Designing a nanobody against a SoFic-like C-terminal domain

The target is the adenylyltransferase SoFic-like C-terminal domain-containing protein from Bacteroidota.

Target sequence: MVYDRTKPHLTNQLITDILNQMDSTIEYAKTRIKWYTKEVNELLFSQPYIKPKLLGKTLQVTFRTTLTKYFSELTDAGILISEKEGKEVFYINEDLIRILES

Starting nanobody, numbered sequentially along the chain: QVQLQESGGGLVQAGGSLRLSCAASGRTFSTYSMGWFRQAPGKEREFVAAINGSGSSTNYADSVKGRFTISRDNAKNTVYLQMNSLKPEDTAVYYCAASHLWSGRGGADYWGQGTQVTVSS

Predicted structure:
């Protein structure tokens, strides 16, 4: 058999693992972060790196101080970690990274 | 709202094998990452092994790689630690833990009571 059936199963396994982690993360976050919604959870698991502007768009928040507070809540809870690259700060969903690299 | 109970600890000779079990109660066992930690007398609790919710991915401390295997049976709400080639330095109380975050950054949310493993030389 030439076709490797594990490729669809590997893709399906990644999707399964992401959905499982999304379920666990929203259960965890809803009790700790009042503004955390299903839409935010979907955003954080749609890509491993989150720039502040993207979260602000999702939450319809434009003030930098409010966005900084929101990201601090996410990092304090362990849902994201922050990294500086040059002058920019970006936020990493380490759970998603670990799933994608597994 | 998850309760964890370890079993399977005991006294074993160096080079021997032992299998720990951790029974979980509560809903949504399959969404939690599960782990094993251990604490030897006079030392800090240390990470041993972890397994994600589906069981598709595992992680091990360097000191146990190749000797210990974590697995889970989600139908039985149970996680296992198979310990082979045991050494006296594996002597510790072993704890089962459950976490919401696979990275572990939120810490473990639930802990078991621990089970003693003693490896004699």

All structures and outcomes here are computed predictions, with no experimental check.

The first design is T31R/Y32E/L101I/D109M, and the binder ends up with far worse predicted binding. In the starting nanobody, our baseline, Thr31 hydrogen-bonds through its backbone to the target's Ser24, Tyr32 bonds to Glu27, Leu101 packs against Thr25, Tyr28 and Gly78, and Asp109 forms a salt bridge with Arg32. The variant has no reliable pose. Placing a glutamate near Glu27 and removing the salt bridge are both plausible causes.

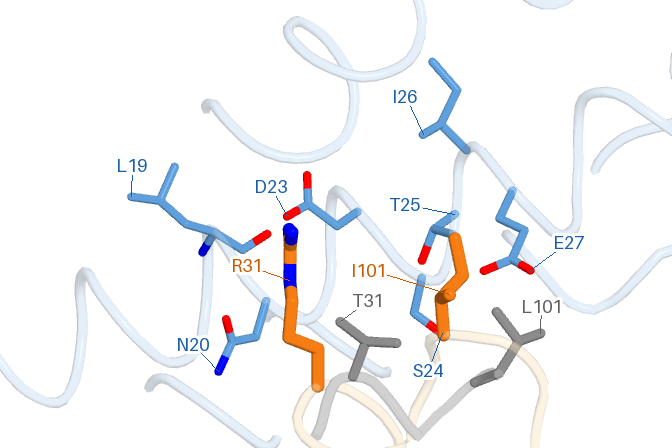
L101I and T31R overlaid on the earlier pose near target Ser24, Thr25 and Glu27, with old side chains gray, new ones orange and target residues blue. Here and below, any dashes link polar atoms that lie close in one sampled model; some don't hold up in repeat predictions, and the text doesn't count them.

S54Q/S56K/H100D is predicted to be very unfavorable for binding. The two CDR2 serines donate or accept hydrogen bonds around the target's Gln13 and Asp17, while His100 in CDR3 lies against Ser24, Glu27 and Tyr28. Again no convincing complex forms. Aspartate would trade a ring for a negative charge beside Glu27, though its effect can't be separated from the others.

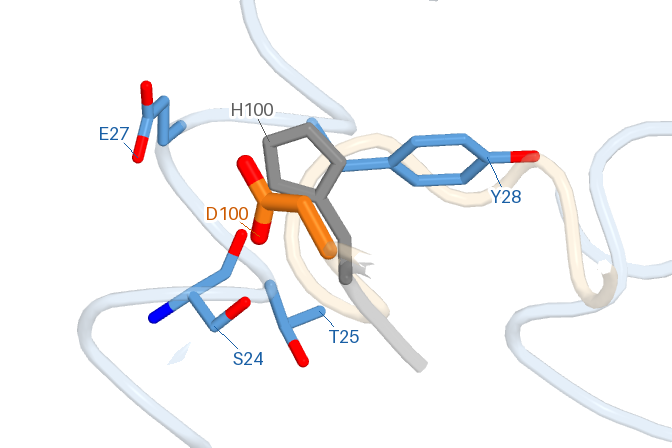
H100D overlaid on the earlier pose, near target Ser24, Glu27 and Tyr28.

With S54T, binding is expected to increase relative to the baseline. Threonine keeps the hydrogen bond to the target's Asp17, gives up the one to Gln13, and adds packing against Asp17 and Asn20, probably thanks to its extra methyl group. Elsewhere, the binder's Ser30 gains a backbone bond to Asn20 and Tyr32 loses its bond to Glu27. This becomes the baseline.

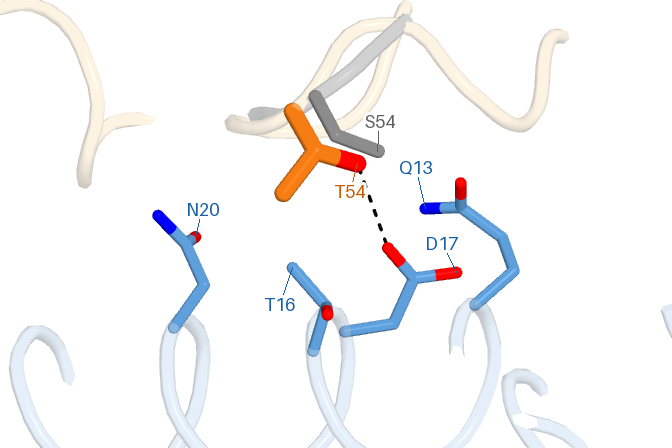
S54T with target Gln13, Thr16, Asp17 and Asn20.

Where S30Q/S56Q/L101E/S103H is made, predicted affinity falls steeply, and the pose becomes uncertain. Ser103 had hydrogen-bonded to the target's Asp95 and Arg98, and Leu101 had rested on Tyr28 and Gly78. A charged glutamate seems ill suited to the leucine's place, but any of the four mutations could contribute.

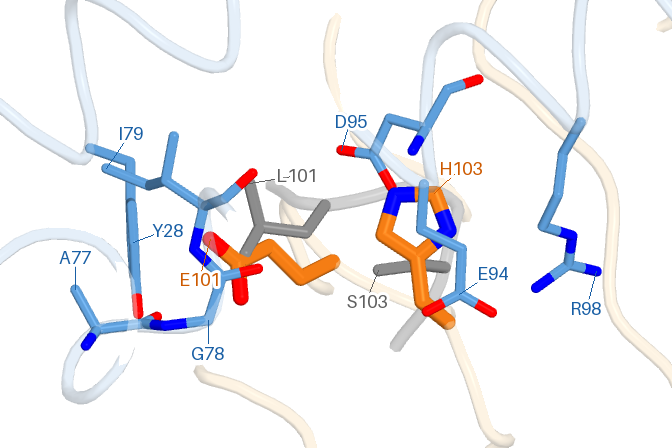
L101E and S103H overlaid on the earlier pose, near target Tyr28, Gly78, Asp95 and Arg98.

The Y32F variant is predicted to associate more readily than the baseline, and it is carried forward. Tyr32 had already lost its bond to the target's Glu27, so removing the hydroxyl sacrifices little. Neither ring touches the target consistently, and the contacts don't explain the gain.

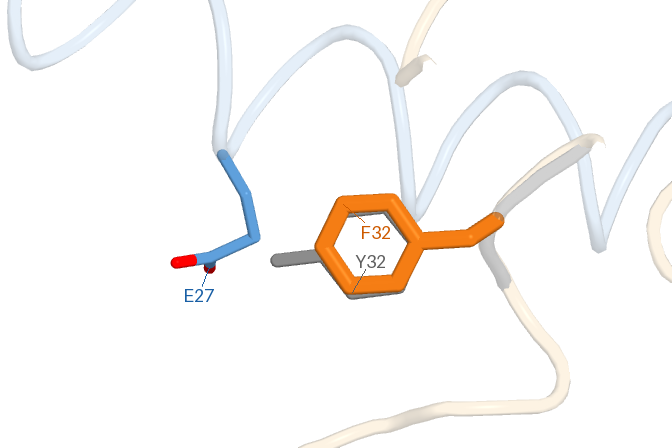
Y32F with target Glu27.

As for G106I, modelled binding ends up much worse. Gly106 only grazes the target's Tyr28, Ala77 and Gly78, and isoleucine makes no lasting contact. The losses appear elsewhere: the binder's Trp102 loses its backbone bond to Gln21, Arg105 its packing on Gly78, and Thr54 its packing on Asp17. Glycine may allow a CDR3 shape that a branched residue cannot adopt.

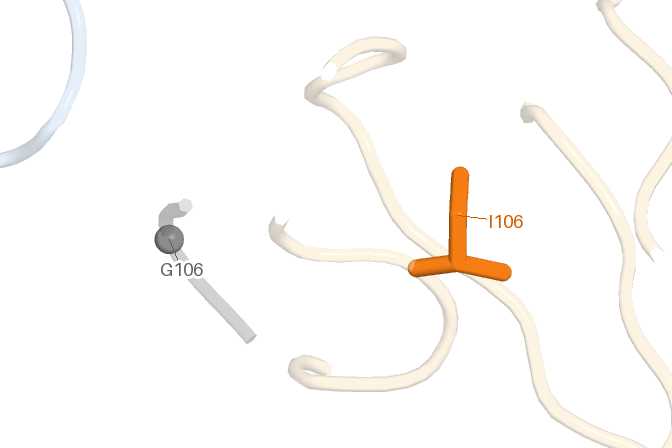
G106I with the old binder overlaid on the new pose and no target residue close enough to draw.

T54S/S56G/H100Y/W102K is strongly unfavorable for predicted binding and yields no dependable pose. It removes the methyl at 54 and the hydroxyl at 56, both of which face the target's Asp17. It also swaps rings at 100 and replaces the tryptophan lying against the target's Arg98 with a lysine of like charge. That could be repulsive, but no single mutation is isolated.

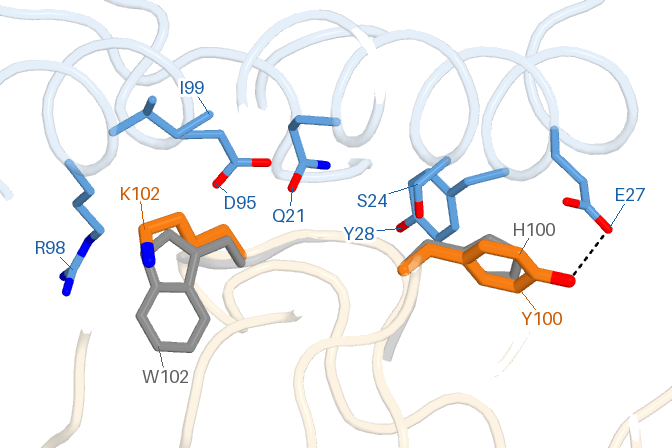
H100Y and W102K with target Gln21, Ser24, Glu27, Tyr28, Asp95 and Arg98.

Once L101R is introduced, binding is expected to drop far below the baseline. Leucine packs against the target's Thr25, Tyr28 and Gly78, whereas arginine keeps only Gly78. The binder's Trp102 also loses its bond to Gln21, and Arg105 no longer rests on Gly78 or Ile81. The site appears to need a compact hydrophobic side chain that holds the surrounding loop in place.

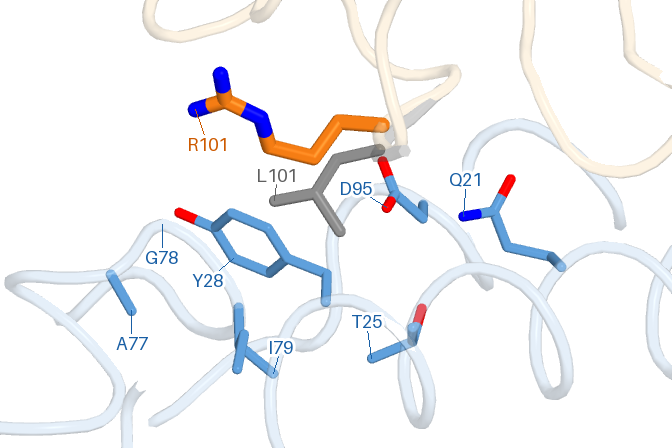
L101R with target Thr25, Tyr28 and Gly78.

With W102L, predicted affinity falls sharply. Leucine keeps the backbone bond to the target's Asp95 and packs on Asp95 and Arg98, but the backbone bond to Gln21 goes. That small change hardly accounts for so large a drop. One possibility is that a flat aromatic face suits arginine better than a branched aliphatic group does.

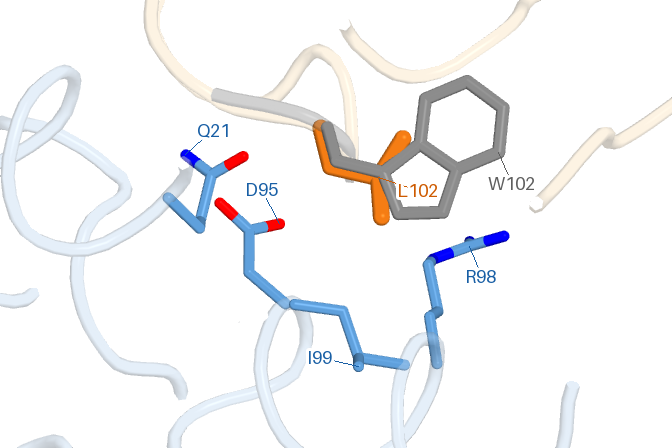
W102L with target Gln21, Asp95 and Arg98.

The S57V/H100Y/W102F/G104M variant is predicted to associate more readily and becomes the baseline. Val57 packs on the target's Ser102, which serine only brushed. Tyr100 keeps the backbone bonds to Gln21 and Ser24 and lies against Glu27 and Tyr28. Phe102 keeps a ring on Arg98 while losing the Gln21 bond, so that bond looks dispensable. Met104 makes no stable contact. The binder's Asn52 and Asn59 also gain hydrogen bonds to Asp17 and Arg98, respectively. The credit belongs to the four mutations as a group.

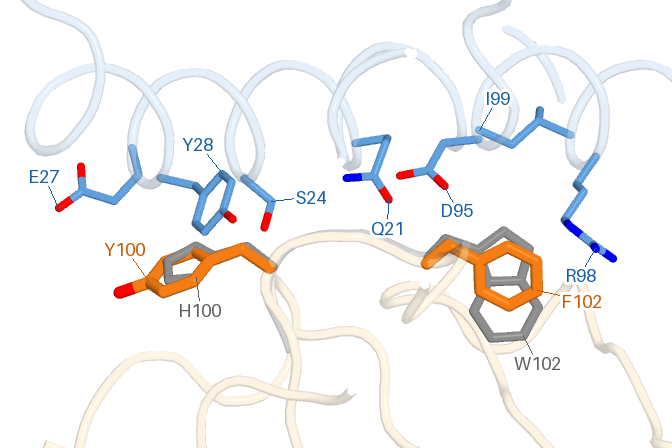
H100Y and W102F with target Gln21, Ser24, Glu27, Tyr28, Asp95 and Arg98.

As for T54S/V57S/Y100H/F102W, predicted binding ends up far worse. All four positions return to their starting residues. Packing is lost between position 54 and the target's Asn20, between 57 and Ser102, and between 100 and Glu27. The binder's Ser30 and Asn52 lose hydrogen bonds too. Met104 remains, so it evidently can't make up for these reversions.

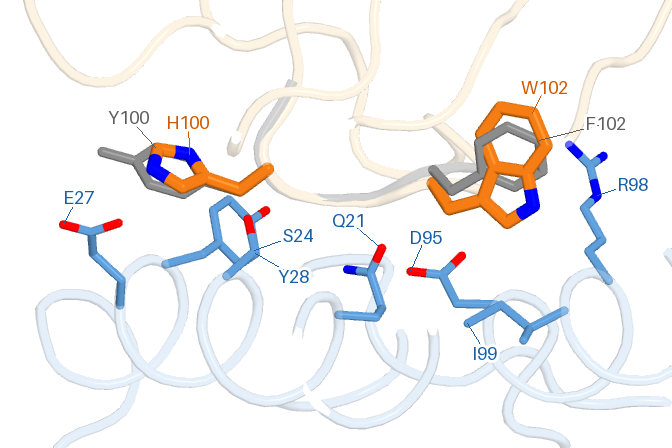
Y100H and F102W with target Ser24, Glu27, Tyr28, Asp95 and Arg98.

G53N is predicted to be unfavorable for binding. Glycine sits at the edge of contact with the target's Asn20, and asparagine merely skims Asn20 and Ser24. Meanwhile the binder's Ser30 and Thr54 lose their contacts with Asn20, and Tyr100 loses its backbone bond to Ser24. The new side chain seems to disturb its neighbors without offering anything in return.

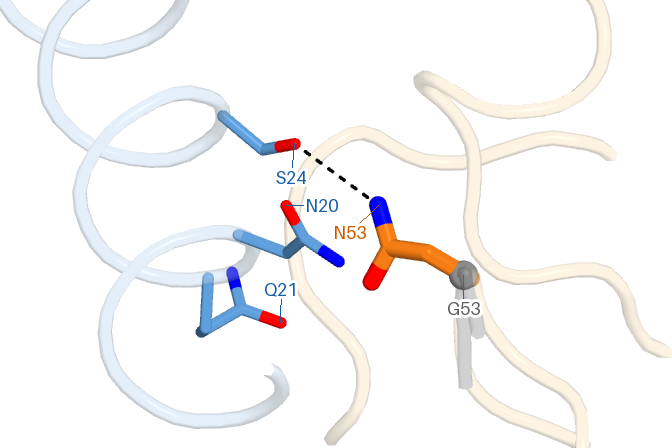
G53N with target Asn20, Gln21 and Ser24.

Once S30G/S56R/S103N is made, binding is expected to rise above the baseline. Arg56 still packs on the target's Gln13, turns the hydrogen bond with Asp17 into a salt bridge, and reaches Ser102 and the backbone of Ile99. A long, positive side chain is a natural match for that spread of partners. Asn103 keeps the bonds to Asp95 and adds one to the backbone of Gly78, while Gly30 preserves the backbone bond to Asn20. No mutation is tested alone, and all three are carried forward.

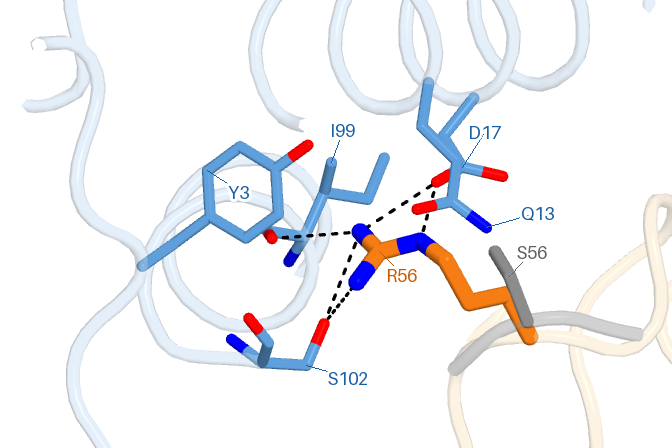
S56R with target Gln13, Asp17, Ile99 and Ser102.

Where T54I is made, predicted affinity is roughly preserved. Isoleucine can't hydrogen-bond to the target's Asp17, but it extends the packing from Asp17 and Asn20 to Thr16. The binder's Arg56 loses its bond to Ile99. Added packing appears to offset the lost bonds, and the baseline keeps threonine.

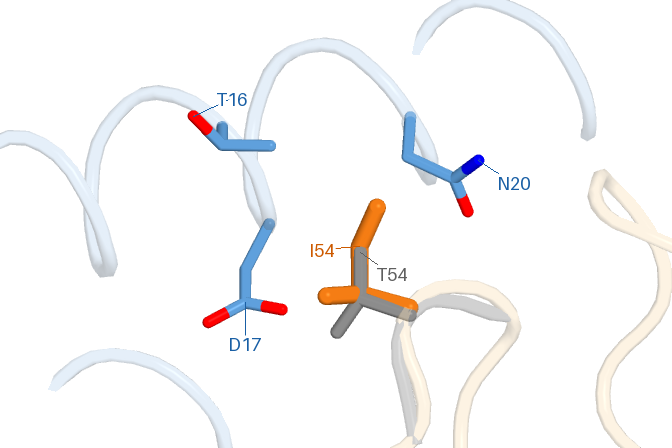
T54I with target Thr16, Asp17 and Asn20.

The G30S/Y100R/D109Q variant is predicted to associate less readily. Ser30 and Arg100 reproduce the contacts of the residues they replace. Gln109 packs on the target's Tyr28 but gives up the salt bridge to Arg32, and the binder's Arg105 loses a bond to the Gly78 backbone. The missing charge pair is a likely cause, though losing the ring at 100 may also matter.

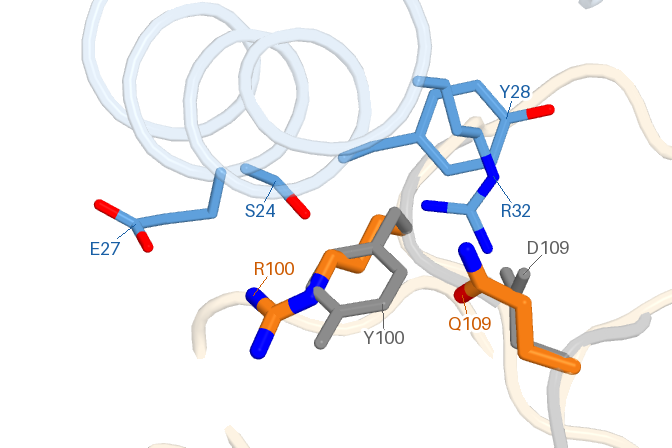
Y100R and D109Q with target Ser24, Glu27, Tyr28 and Arg32.

As for G53H, the binder ends up with about the same modelled binding, and the baseline stays. Unlike glycine, histidine packs on the target's Asn20 and Gln21 and hydrogen-bonds to Ser24. In exchange, the binder's Gly30 loses its bond to Asn20 and Thr54 loses its packing. Like asparagine, it disrupts its neighbors, but it seems to repay the cost with contacts of its own.

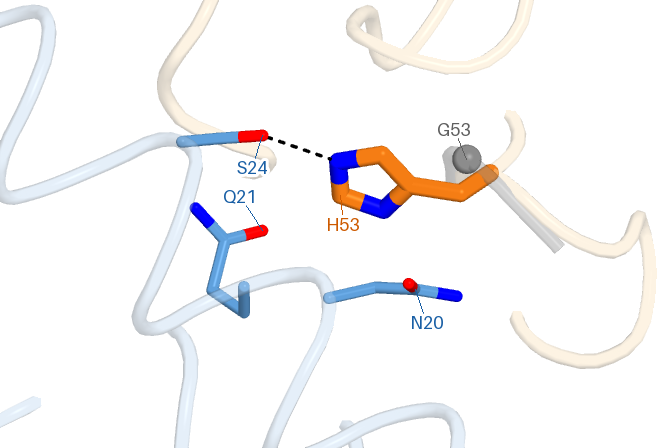
G53H with target Asn20, Gln21 and Ser24.

G30A/T31P/F102N is unfavorable for predicted binding. Ala30 loses the backbone bond to the target's Asn20, though Pro31 keeps the one to Ser24. Asn102 replaces ring packing on Arg98 with hydrogen bonds, while the binder's Asn59 loses its bond to Arg98 and Arg105 its bond to Gly78. This fits a preference for an aromatic residue at 102, but the CDR1 mutations may share the blame.

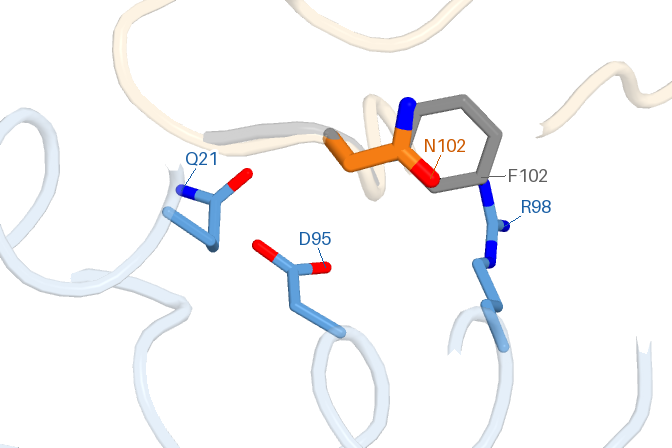
F102N with target Gln21, Asp95 and Arg98.

With T54N/Y100N/L101S/D109Y, binding is expected to fall far below the baseline, and no trustworthy pose emerges. Small polar residues replace the tyrosine and leucine that flank the target's Tyr28. The salt bridge to Arg32 also goes, as does the threonine resting on Asp17 and Asn20. Together these probably remove too much of the interface.

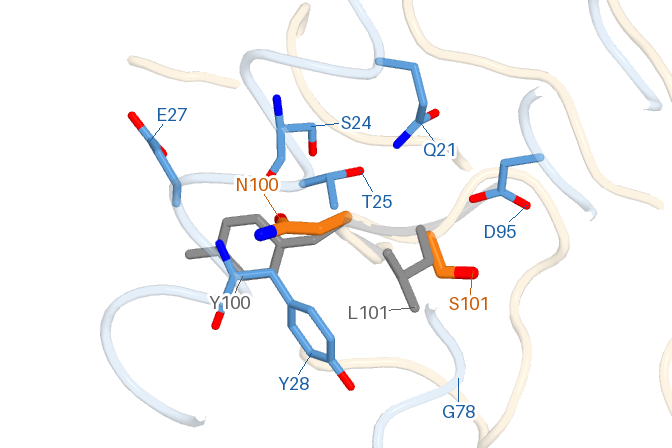
Y100N and L101S overlaid on the earlier pose, near target Ser24, Thr25, Glu27, Tyr28 and Gly78.

The best design overall is the one completed by S30G/S56R/S103N. Relative to the start it carries S30G/Y32F/S54T/S56R/S57V/H100Y/W102F/S103N/G104M, and it is predicted to bind far better, with a confidently modelled interface.

Final sequence: QVQLQESGGGLVQAGGSLRLSCAASGRTFGTFSMGWFRQAPGKEREFVAAINGTGRVTNYADSVKGRFTISRDNAKNTVYLQMNSLKPEDTAVYYCAASYLFNMRGGADYWGQGTQVTVSS

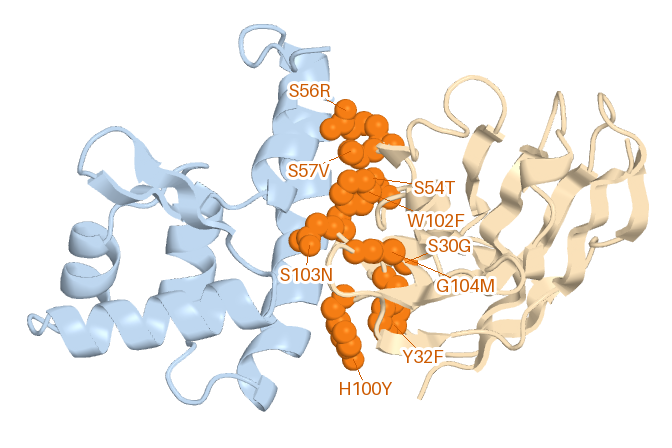
The final complex, with the target pale blue, the binder pale orange and side chains that differ from the start as orange spheres.

The predictions favor a binder whose CDR3 carries much of the interface. They support leucine at 101 against the target's Thr25, Tyr28, Gly78 and Ile79, and an aromatic ring at 102 against Arg98. Glycine is favored at 106, probably for loop shape. The best design also places Tyr100 along the target's Ser24, Glu27 and Tyr28, Asn103 between Gly78 and Asp95, and salt bridges from Arg105 to Glu94 and from Asp109 to Arg32, though none of these is tested alone.

In CDR2, the predictions favor a branched side chain at 54, threonine or isoleucine, against the target's Asp17 and Asn20. Arg56 pairing with Asp17 and Val57 packing near Ile99 and Ser102 have support only in combinations. CDR1 contributes backbone bonds to Asn20 and Ser24, and phenylalanine is preferred to tyrosine at 32.

The predictions argue against a charge at 101, loss of the ring at 102, bulk at 106, and a side chain at 53 that displaces neighboring contacts without making its own. Removing the acid at 109 also looks risky, since every combination that does so is predicted to bind worse.